The target was an ASCH domain-containing protein from Bacteroidales.

Target sequence: MVTIRESDKIIFVNIKNSYEALRNNDRSNPLYRDSVYNCTIKYWRIANEKASAATHILGCYKGKVIEVVRIKSVSSVPSGEYAGRKIFEGIEERQSPYMGLDIRELFDRLANFNTKYWNF

Starting antibody Fv: VH: EVQLVQSGAEVKKPGESLKISCKGSGYRFTNYFIAWVRQMPGKGLEWMGMILPGDSATRYSPSFQGQVTISADKSITTAYLQWSSLKASDTAMYYCARRGELPNIGLMYWGQGTLVTVSS VL: DIVMTQTPLSSPVTLGQPASISCRSSQSLVYDNGNNYLSWLQQRPGQPPRLLIYKASTRASGVPDRFSGSGAGTDFTLKISRVEAEDVGVYYCMQSLKLPYTFGGGTKVEIK

The two are predicted to dock like this:
């Protein structure tokens, strides 16, 4: 059982739609991103205070963590359709103990979420 | 040491409102579900619902959905159970309980209980 | 909702003798991780409930080893190997696999 470190301020993001577009090679889908990393790090509507405090952003599919990114920098999209949304660039940690974490247990019966927060 | 301290006993009349409290200490309040459990006189235990204070995520038993409001105030590490209009059938002992970090532990720490008496 | 059925309703026991309490669920309590989401609570007279056992067989901290839990899936047992006076009270099983969480009806253990 993986215990989340108290120092880790985690954003969980639901990447179902972008990840399925990626898996199906559906490049015409506006949610298409060319990697699980890019599905995870962009484009999220997250308040500035949470975005700047976050240490990790974790991509979730079917209630399980499938991508772990240790955040190095946060930026906002300056204009256009995604204006004001955040990009969380960082380092993929494929060996992280958080890989495979079942967030349905942490948040008890999640449905249709976009973002969830831990240790904030 | 984890403690849950509940507000004192209440004697009310039907139709009155009531808000009872459960103050948690000795742990990171935002990371654990707080459940409310009803015990009617001489009867067993009934799970009413729970809240994850860091997320404000609230879950209700279908039997209590719309009958009570569960809330929390993170700044004073306190959860609440609230009725807008009490009925005589609301006469019971009410416990708060902190769930384990994951649901496989169940309800790990319990408050001392708050006796609510509703009579004309 | 998962229905939890406890037997017996009452268990009068001679001091120092064993007690055994059964709990059956209407659905399997096993999650994808292989764990059973079944716990046992003790409620002594005039006191709040207290966690005794979780994951069907794991004793909570500070619980004497005369308490043991067993079973899996839909059929679970709490045993007290040698009942002491302080063990008088009502025992509840609870499932936490699915919302709403549900309790068994309780088993009263008393000294005869």
């Amino acid at each position: 059982m993986v215990t989340i470190r108290e120092s880790d301020k985690i954003i969980f993001v639901n990447i179902k739609n972008s990840y399925e577009a990626l898996r199906n090679n559906d490049r015409s889908n506006p949610l298409y991103r060319d990697s699980v990393y890019n599905c995870t790090i962009k484009y999220w509507r997250i308040a500035n205070e949470k975005a700047s405090a976050a240490t990790h952003i974790l991509g979730c599919y079917k209630g399980k963590v499938i991508e772990v990114v240790r955040i190095k920098s946060v930026s906002s999209v300056p204009s256009g359709e995604y204006a004001g949304r955040k990009i969380f660039e960082g380092i993929e940690e494929r060996q992280s103990p958080y890989m495979g974490l079942d967030i349905r247990e942490l948040f008890d019966r999640l449905a249709n979420f976009n973002t969830k927060y831990w240790n904030f | 040491e984890v403690q849950l301290v509940q507000s004192g006993a209440e004697v009310k009349k039907p139709g009155e409102s009531l808000k009872i409290s459960c103050k948690g200490s000795g742990y990171r309040f935002t990371n654990y579900f707080i459940a409310w459990v009803r015990q009617m006189p001489g009867k067993g235990l009934e799970w009413m619902g729970m809240i994850l204070p860091g997320d404000s995520a609230t879950r209700y038993s279908p039997s209590f959905q719309g009958q009570v409001t569960i809330s929390a105030d993170k700044s004073i590490t306190t959860a609440y159970l609230q009725w807008s209009s009490l009925k005589a059938s609301d006469t019971a002992m009410y416990y708060c309980a902190r769930r384990g970090e994951l649901p496989n532990i169940g309800l790990m720490y319990w408050g001392q209980g708050t006796l609510v008496t509703v009579s004309s | 909702d998962i229905v939890m059925t406890q037997t017996p309703l009452s268990s009068p026991v001679t001091l120092g003798q064993p007690a055994s309490i059964s709990c059956r669920s209407s659905q399997s309590l096993v999650y994808d991780n292989g764990n059973n989401y079944l716990s046992w609570l003790q409620q002594r007279p005039g006191q709040p409930p207290r966690l005794l056992i979780y994951k069907a067989s794991t004793r909570a901290s500070g619980v004497p080893d005369r308490f043991s839990g067993s079973g899996a899936g839909t059929d679970f047992t709490l045993k007290i190997s040698r009942v002491e006076a302080e063990d008088v009270g009502v025992y509840y099983c609870m499932q936490s696999l699915k919302l709403p969480y549900t309790f068994g009806g309780g088993t009263k253990v008393e000294i005869k």

All structures and binding outcomes described here were predicted computationally rather than measured.

## Heavy-chain R28T

Heavy-chain Arg28 (each chain numbered sequentially) formed a salt bridge with target Glu6, near the like-charged Lys9. When introduced into the starting design, R28T was predicted to impair binding severely. The mutant could not be placed reliably on the target, suggesting that the bridge outweighed any repulsion.

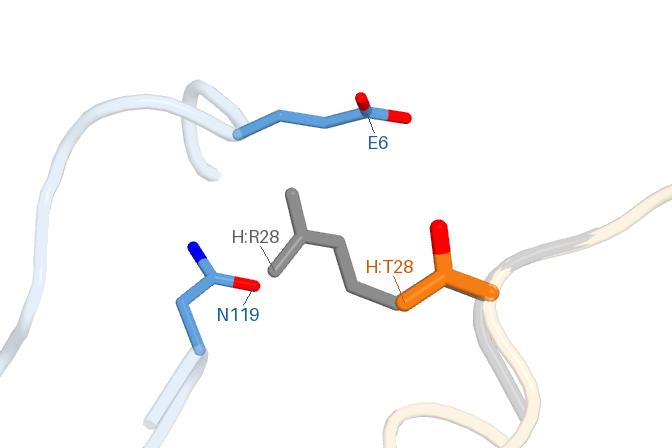
Heavy-chain R28T overlaid on the earlier pose, with the old side chain gray, the new one orange, and target Glu6 and Asn119 blue. In every panel, a dashed line is a polar contact in that particular model; the text follows the consensus of the predictions, so the two can differ.

## Heavy-chain E101F

Glu101 in CDR-H3 only grazed target Thr3, Ile4 and Trp118. Adding E101F was expected to weaken binding. No dependable pose emerged, and the sparse original contacts did not explain the loss.

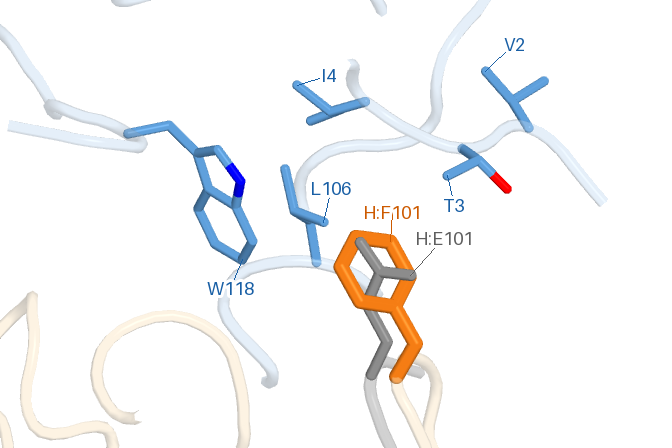
Heavy-chain E101F beside target Thr3, Ile4, Leu106 and Trp118.

## Heavy-chain M50F + light-chain Y101R

Heavy-chain Met50 rested against target Asp108, to which light-chain Tyr101 hydrogen-bonded. Predicted engagement by this mutant waned sharply, leaving its placement uncertain. Crowding around Asp108 may have outweighed any attraction to arginine, although neither mutation was tested alone.

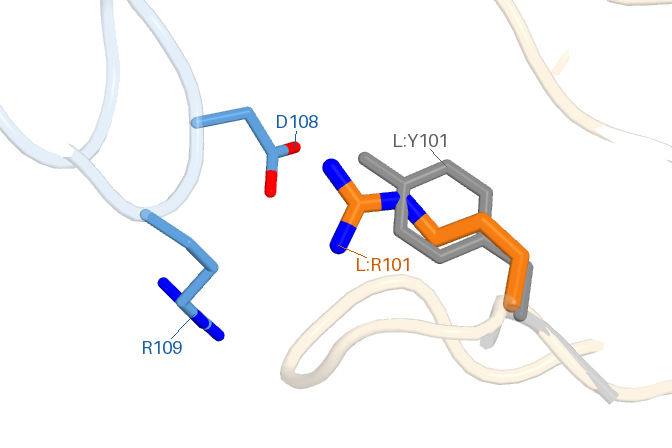
Light-chain Y101R overlaid on the earlier pose, with target Asp108 and Arg109.

## Heavy-chain D55E + L102M

Asp55 in CDR-H2 touched target Phe107 and formed a salt bridge with Lys116, while Leu102 in CDR-H3 lay against target Met1, Glu105 and Leu106. Together, the mutations impaired modelled binding. No pose was trustworthy, but either longer side chain may have fitted poorly despite its similar chemistry.

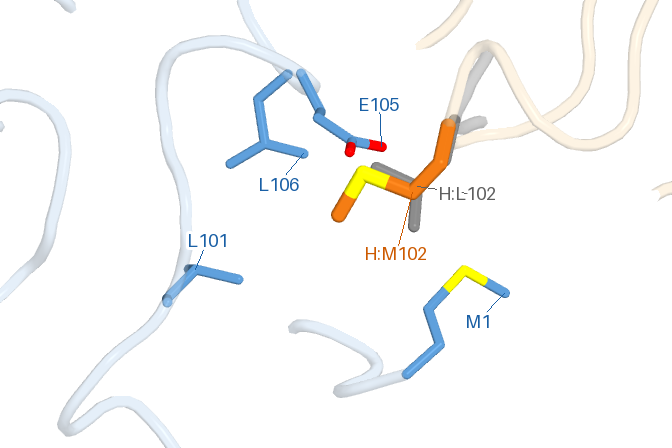
Heavy-chain L102M among target Met1, Leu101, Glu105 and Leu106.

## Light-chain Y31K + Y37K

In CDR-L1, Tyr31 hydrogen-bonded to target Asp102 and Arg104, and Tyr37 to target Glu105. Adding both lysines was expected to make binding far weaker. The complex was unresolved; flexible lysines probably could not replace the rings' packing, even beside acidic residues.

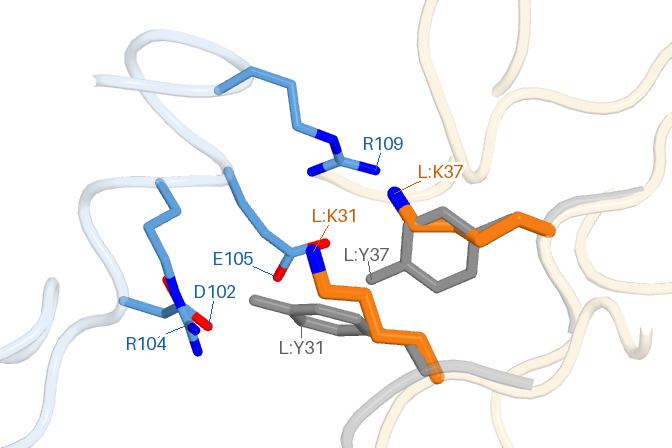
Light-chain Y31K + Y37K overlaid on the earlier pose, with target Asp102, Arg104 and Glu105.

## Heavy-chain R59H

Arg59 in CDR-H2 donated a hydrogen bond to the backbone of target Asp108. Computed engagement by the R59H mutant fell steeply. No convincing pose remained, perhaps because histidine was too short to reach that backbone.

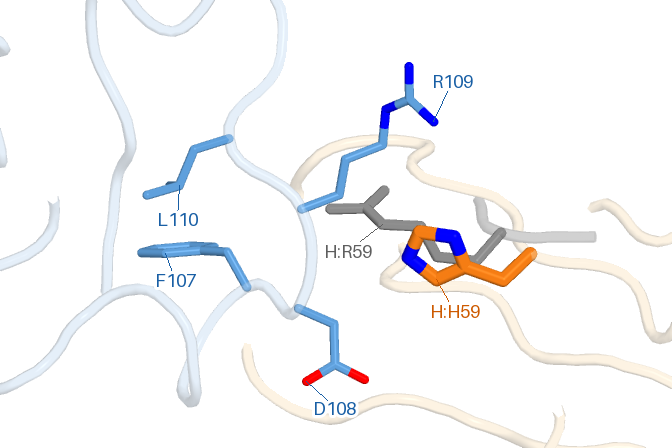
Heavy-chain R59H near target Phe107, Asp108 and Arg109.

## Heavy-chain D55W

D55W replaced the aspartate that paired with target Lys116 and touched Phe107. It greatly impaired predicted binding. The new contacts were uncertain, but lost charge pairing and added bulk were plausible causes.

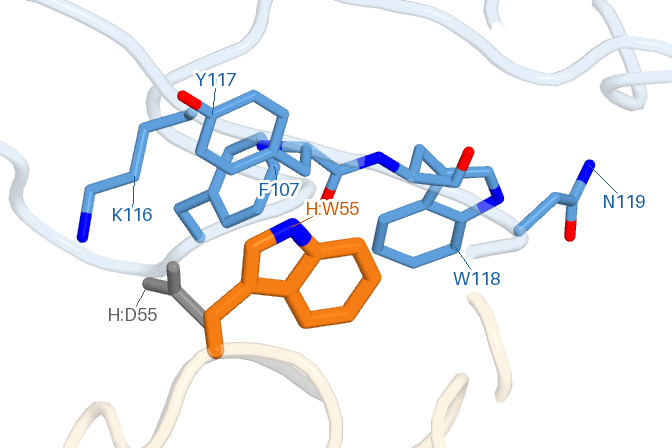
Heavy-chain D55W overlaid on the earlier pose, with target Phe107, Lys116 and Trp118.

## Heavy-chain N31D + light-chain K98L

Heavy-chain Asn31 lay against target Trp118 and hydrogen-bonded to Asn119, whereas light-chain Lys98 merely brushed target Arg109. The pair was expected to make binding much weaker. Without a reliable pose or single mutants, losing the amide's hydrogen-bond donor remained only one possible explanation.

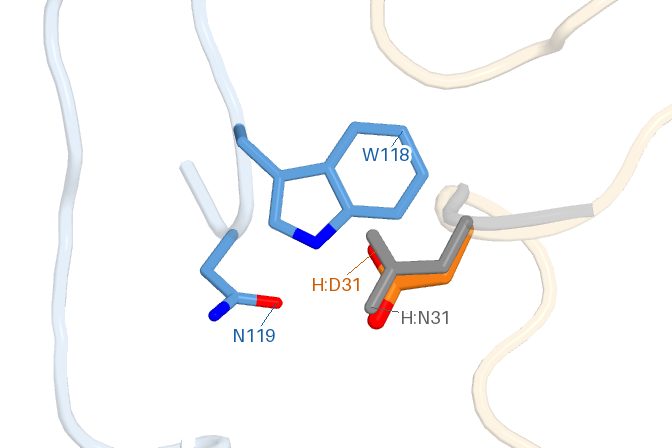
Heavy-chain N31D overlaid on the earlier pose, with target Trp118 and Asn119.

## Heavy-chain L102V + light-chain D32N

These mutations shortened heavy-chain Leu102, which contacted target Met1, Glu105 and Leu106, and neutralized light-chain Asp32, the salt-bridge partner of target Arg104. Modelled engagement waned, and the starting design remained the current lead. The pose was uncertain; reduced reach or lost charge could have been responsible.

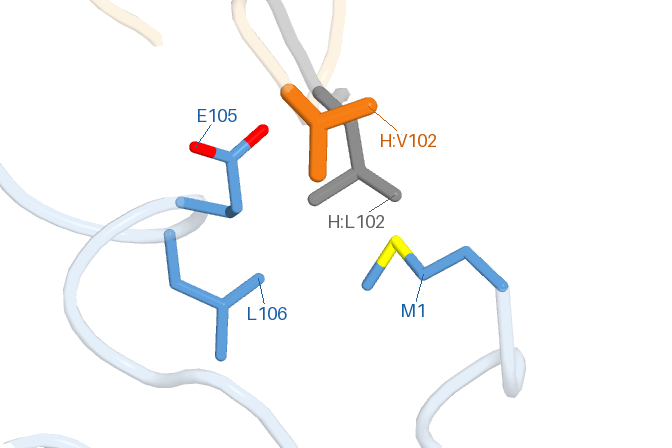
Heavy-chain L102V beside target Met1, Glu105 and Leu106.

## Heavy-chain L102R

L102R placed arginine where leucine had met target Met1, Glu105 and Leu106. It improved predicted binding, and this mutant became the current lead. Arg102 kept those contacts and added a hydrogen bond to the target's Val2 backbone, while heavy-chain Glu101 settled against target Leu106 and Trp118. Arginine's long stem apparently preserved the packing while its tip supplied a donor that leucine, methionine and valine lacked.

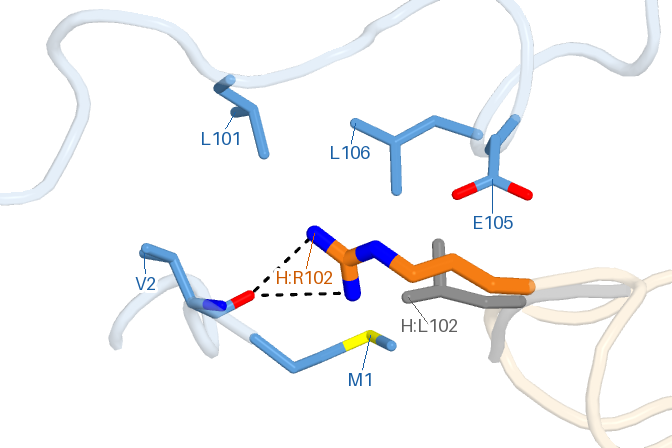
Heavy-chain L102R among target Met1, Val2, Glu105 and Leu106.

## Heavy-chain F33S + P103G

In the current lead, Phe33 of CDR-H1 pressed against target Phe107 and Asp108, and Pro103 of CDR-H3 against target Glu105. Predicted engagement by the double mutant intensified, so both mutations were carried forward with L102R.

The pose shifted. Ser33 hydrogen-bonded to target Asp108, and Gly103 made a backbone-to-backbone hydrogen bond with target Glu105. Heavy-chain Tyr32 now met target Trp118, and heavy-chain Asn31 and Gly54 gained hydrogen bonds to target Asn119 and Lys50, respectively. Heavy-chain Leu52 and Arg59 lost contacts with target Phe107. Smaller residues and a freer loop may have permitted this reseating, though neither mutation could be credited alone.

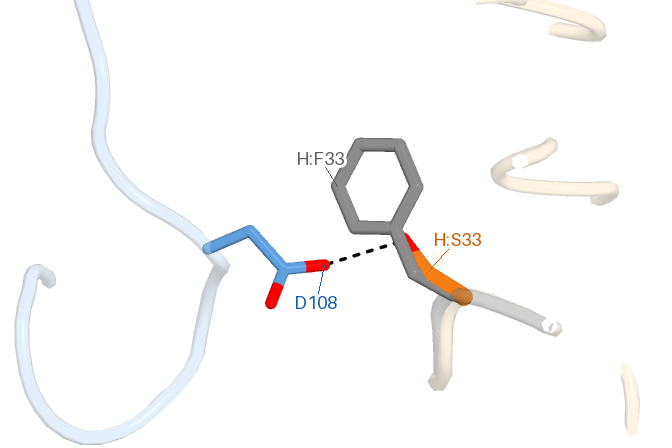
Heavy-chain F33S beside target Asp108, with the old binder overlaid on the new pose.

## Heavy-chain Y32M + light-chain Y37F

Heavy-chain Tyr32 leaned on target Trp118, while light-chain Tyr37 now scarcely reached target Arg104. Adding both mutations was expected to weaken binding. Met32 still met Trp118 and Phe37 rested against Arg104, but heavy-chain Arg102 lost its contacts with target Val2, Glu105 and Leu106, suggesting an indirect cost.

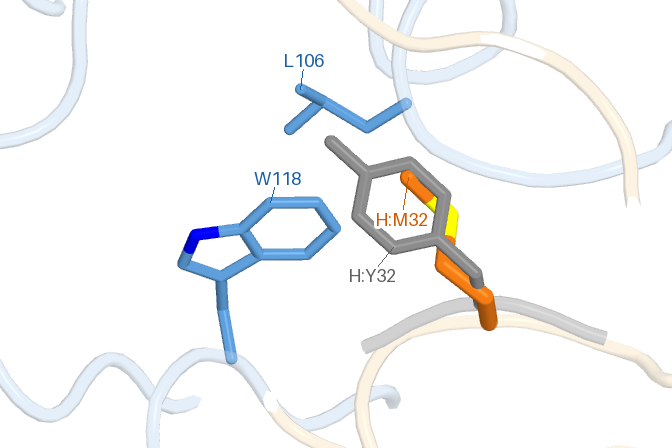
Heavy-chain Y32M near target Leu106 and Trp118.

## Heavy-chain M108A

Met108 in CDR-H3 had no consistent target contact. With M108A, computed engagement persisted essentially unchanged, and the current lead was retained. Alanine likewise made no stable contact. Heavy-chain Arg102 lost its packing with target Glu105, and light-chain Leu97 its hydrogen bond to target Arg109, apparently at little cost.

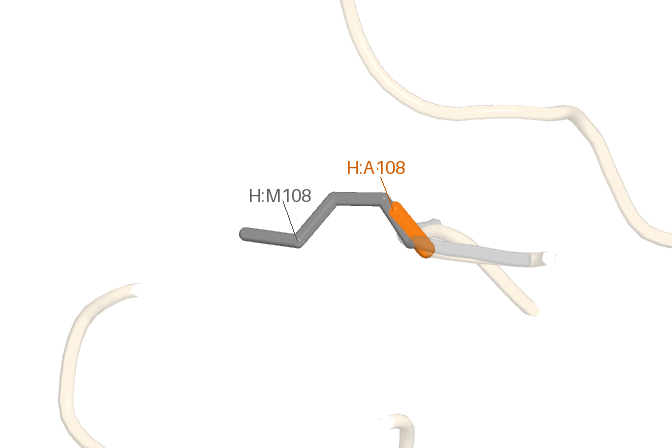
Heavy-chain M108A, with no target residue close enough to be drawn.

## Light-chain Y31Q + L97Y

Tyr31 now lay against target Arg104 and Arg109, and both it and the Leu97 backbone hydrogen-bonded to Arg109. The mutations had no appreciable effect on predicted binding and were not kept. Gln31 only skimmed Arg104, and Tyr97 made no lasting contact. The contacts did not explain why these losses were tolerated.

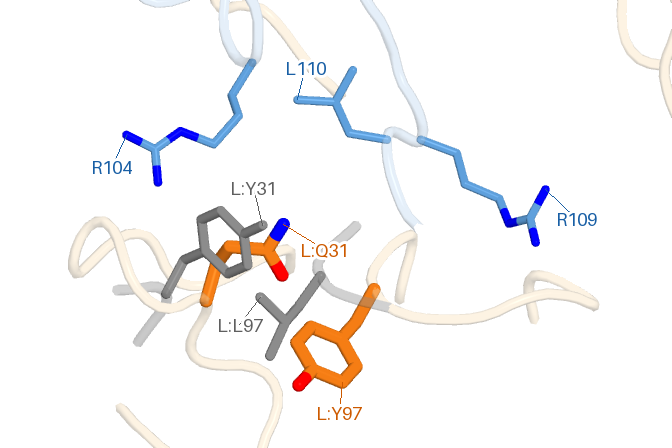
Light-chain Y31Q + L97Y near target Arg104, Arg109 and Leu110.

## Heavy-chain R28S + light-chain Y31D

Heavy-chain Arg28 paired with target Glu6 and hydrogen-bonded to the backbones of Glu6 and Asn119, while light-chain Tyr31 contacted target Arg104 and Arg109. Adding both mutations was expected to make binding far weaker. No credible pose was found. The resemblance to R28T implicated the missing arginine, although Y31D may have contributed.

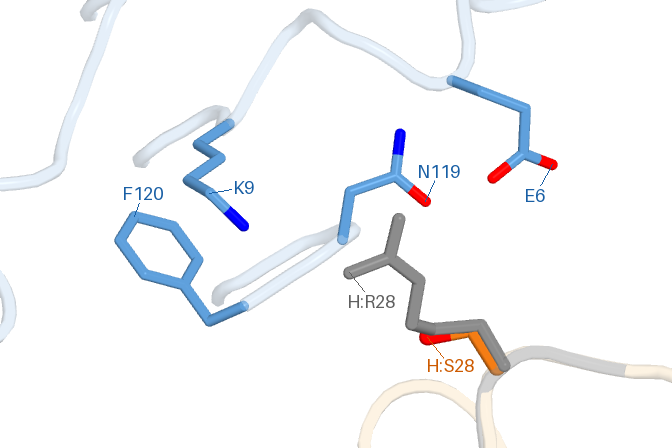
Heavy-chain R28S overlaid on the earlier pose, with target Glu6, Lys9 and Asn119.

## The final design and the target's preferences

The best design carried heavy-chain F33S + L102R + P103G. It was predicted to bind far better than the starting design, with moderate confidence in its interface.

Final sequence: VH: EVQLVQSGAEVKKPGESLKISCKGSGYRFTNYSIAWVRQMPGKGLEWMGMILPGDSATRYSPSFQGQVTISADKSITTAYLQWSSLKASDTAMYYCARRGERGNIGLMYWGQGTLVTVSS VL: DIVMTQTPLSSPVTLGQPASISCRSSQSLVYDNGNNYLSWLQQRPGQPPRLLIYKASTRASGVPDRFSGSGAGTDFTLKISRVEAEDVGVYYCMQSLKLPYTFGGGTKVEIK

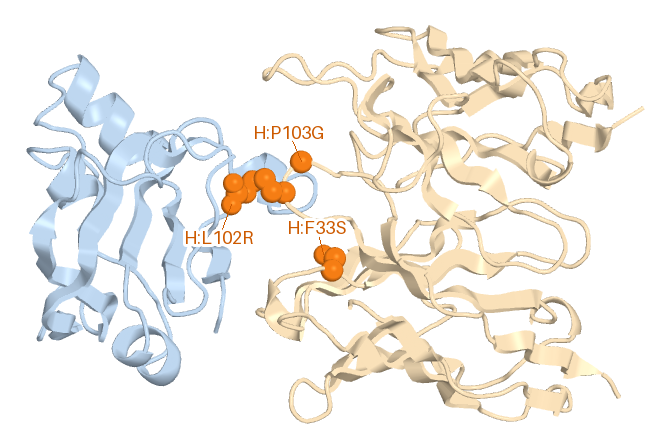
The final complex, with the target pale blue, the binder pale orange and the mutated side chains as orange spheres.

The predictions favored hydrogen bonding along the target's Arg104 to Arg109 segment, including its backbone, which heavy-chain Arg99 engaged. Nearby, they preferred a long hydrogen-bond donor at heavy-chain position 102 and the small heavy-chain pair Ser33 and Gly103. Complementary charges surrounded this center: heavy-chain Arg28 and Asp55 faced target Glu6 and Lys116, and light-chain Asp32 and Lys55 faced target Arg104 and Glu105. The amide of heavy-chain Asn31 bonded to target Asn119, and the ring of heavy-chain Tyr32 met target Trp118.

The predictions argued against shortening heavy-chain Arg28 and, in the starting pose, against histidine at heavy-chain position 59 or bulky aromatics at 55 and 101. Charged replacements for the light-chain interface tyrosines also fared poorly, though only double mutants tested them. Heavy-chain M108A and light-chain Y31Q + L97Y were tolerated without predicted gain.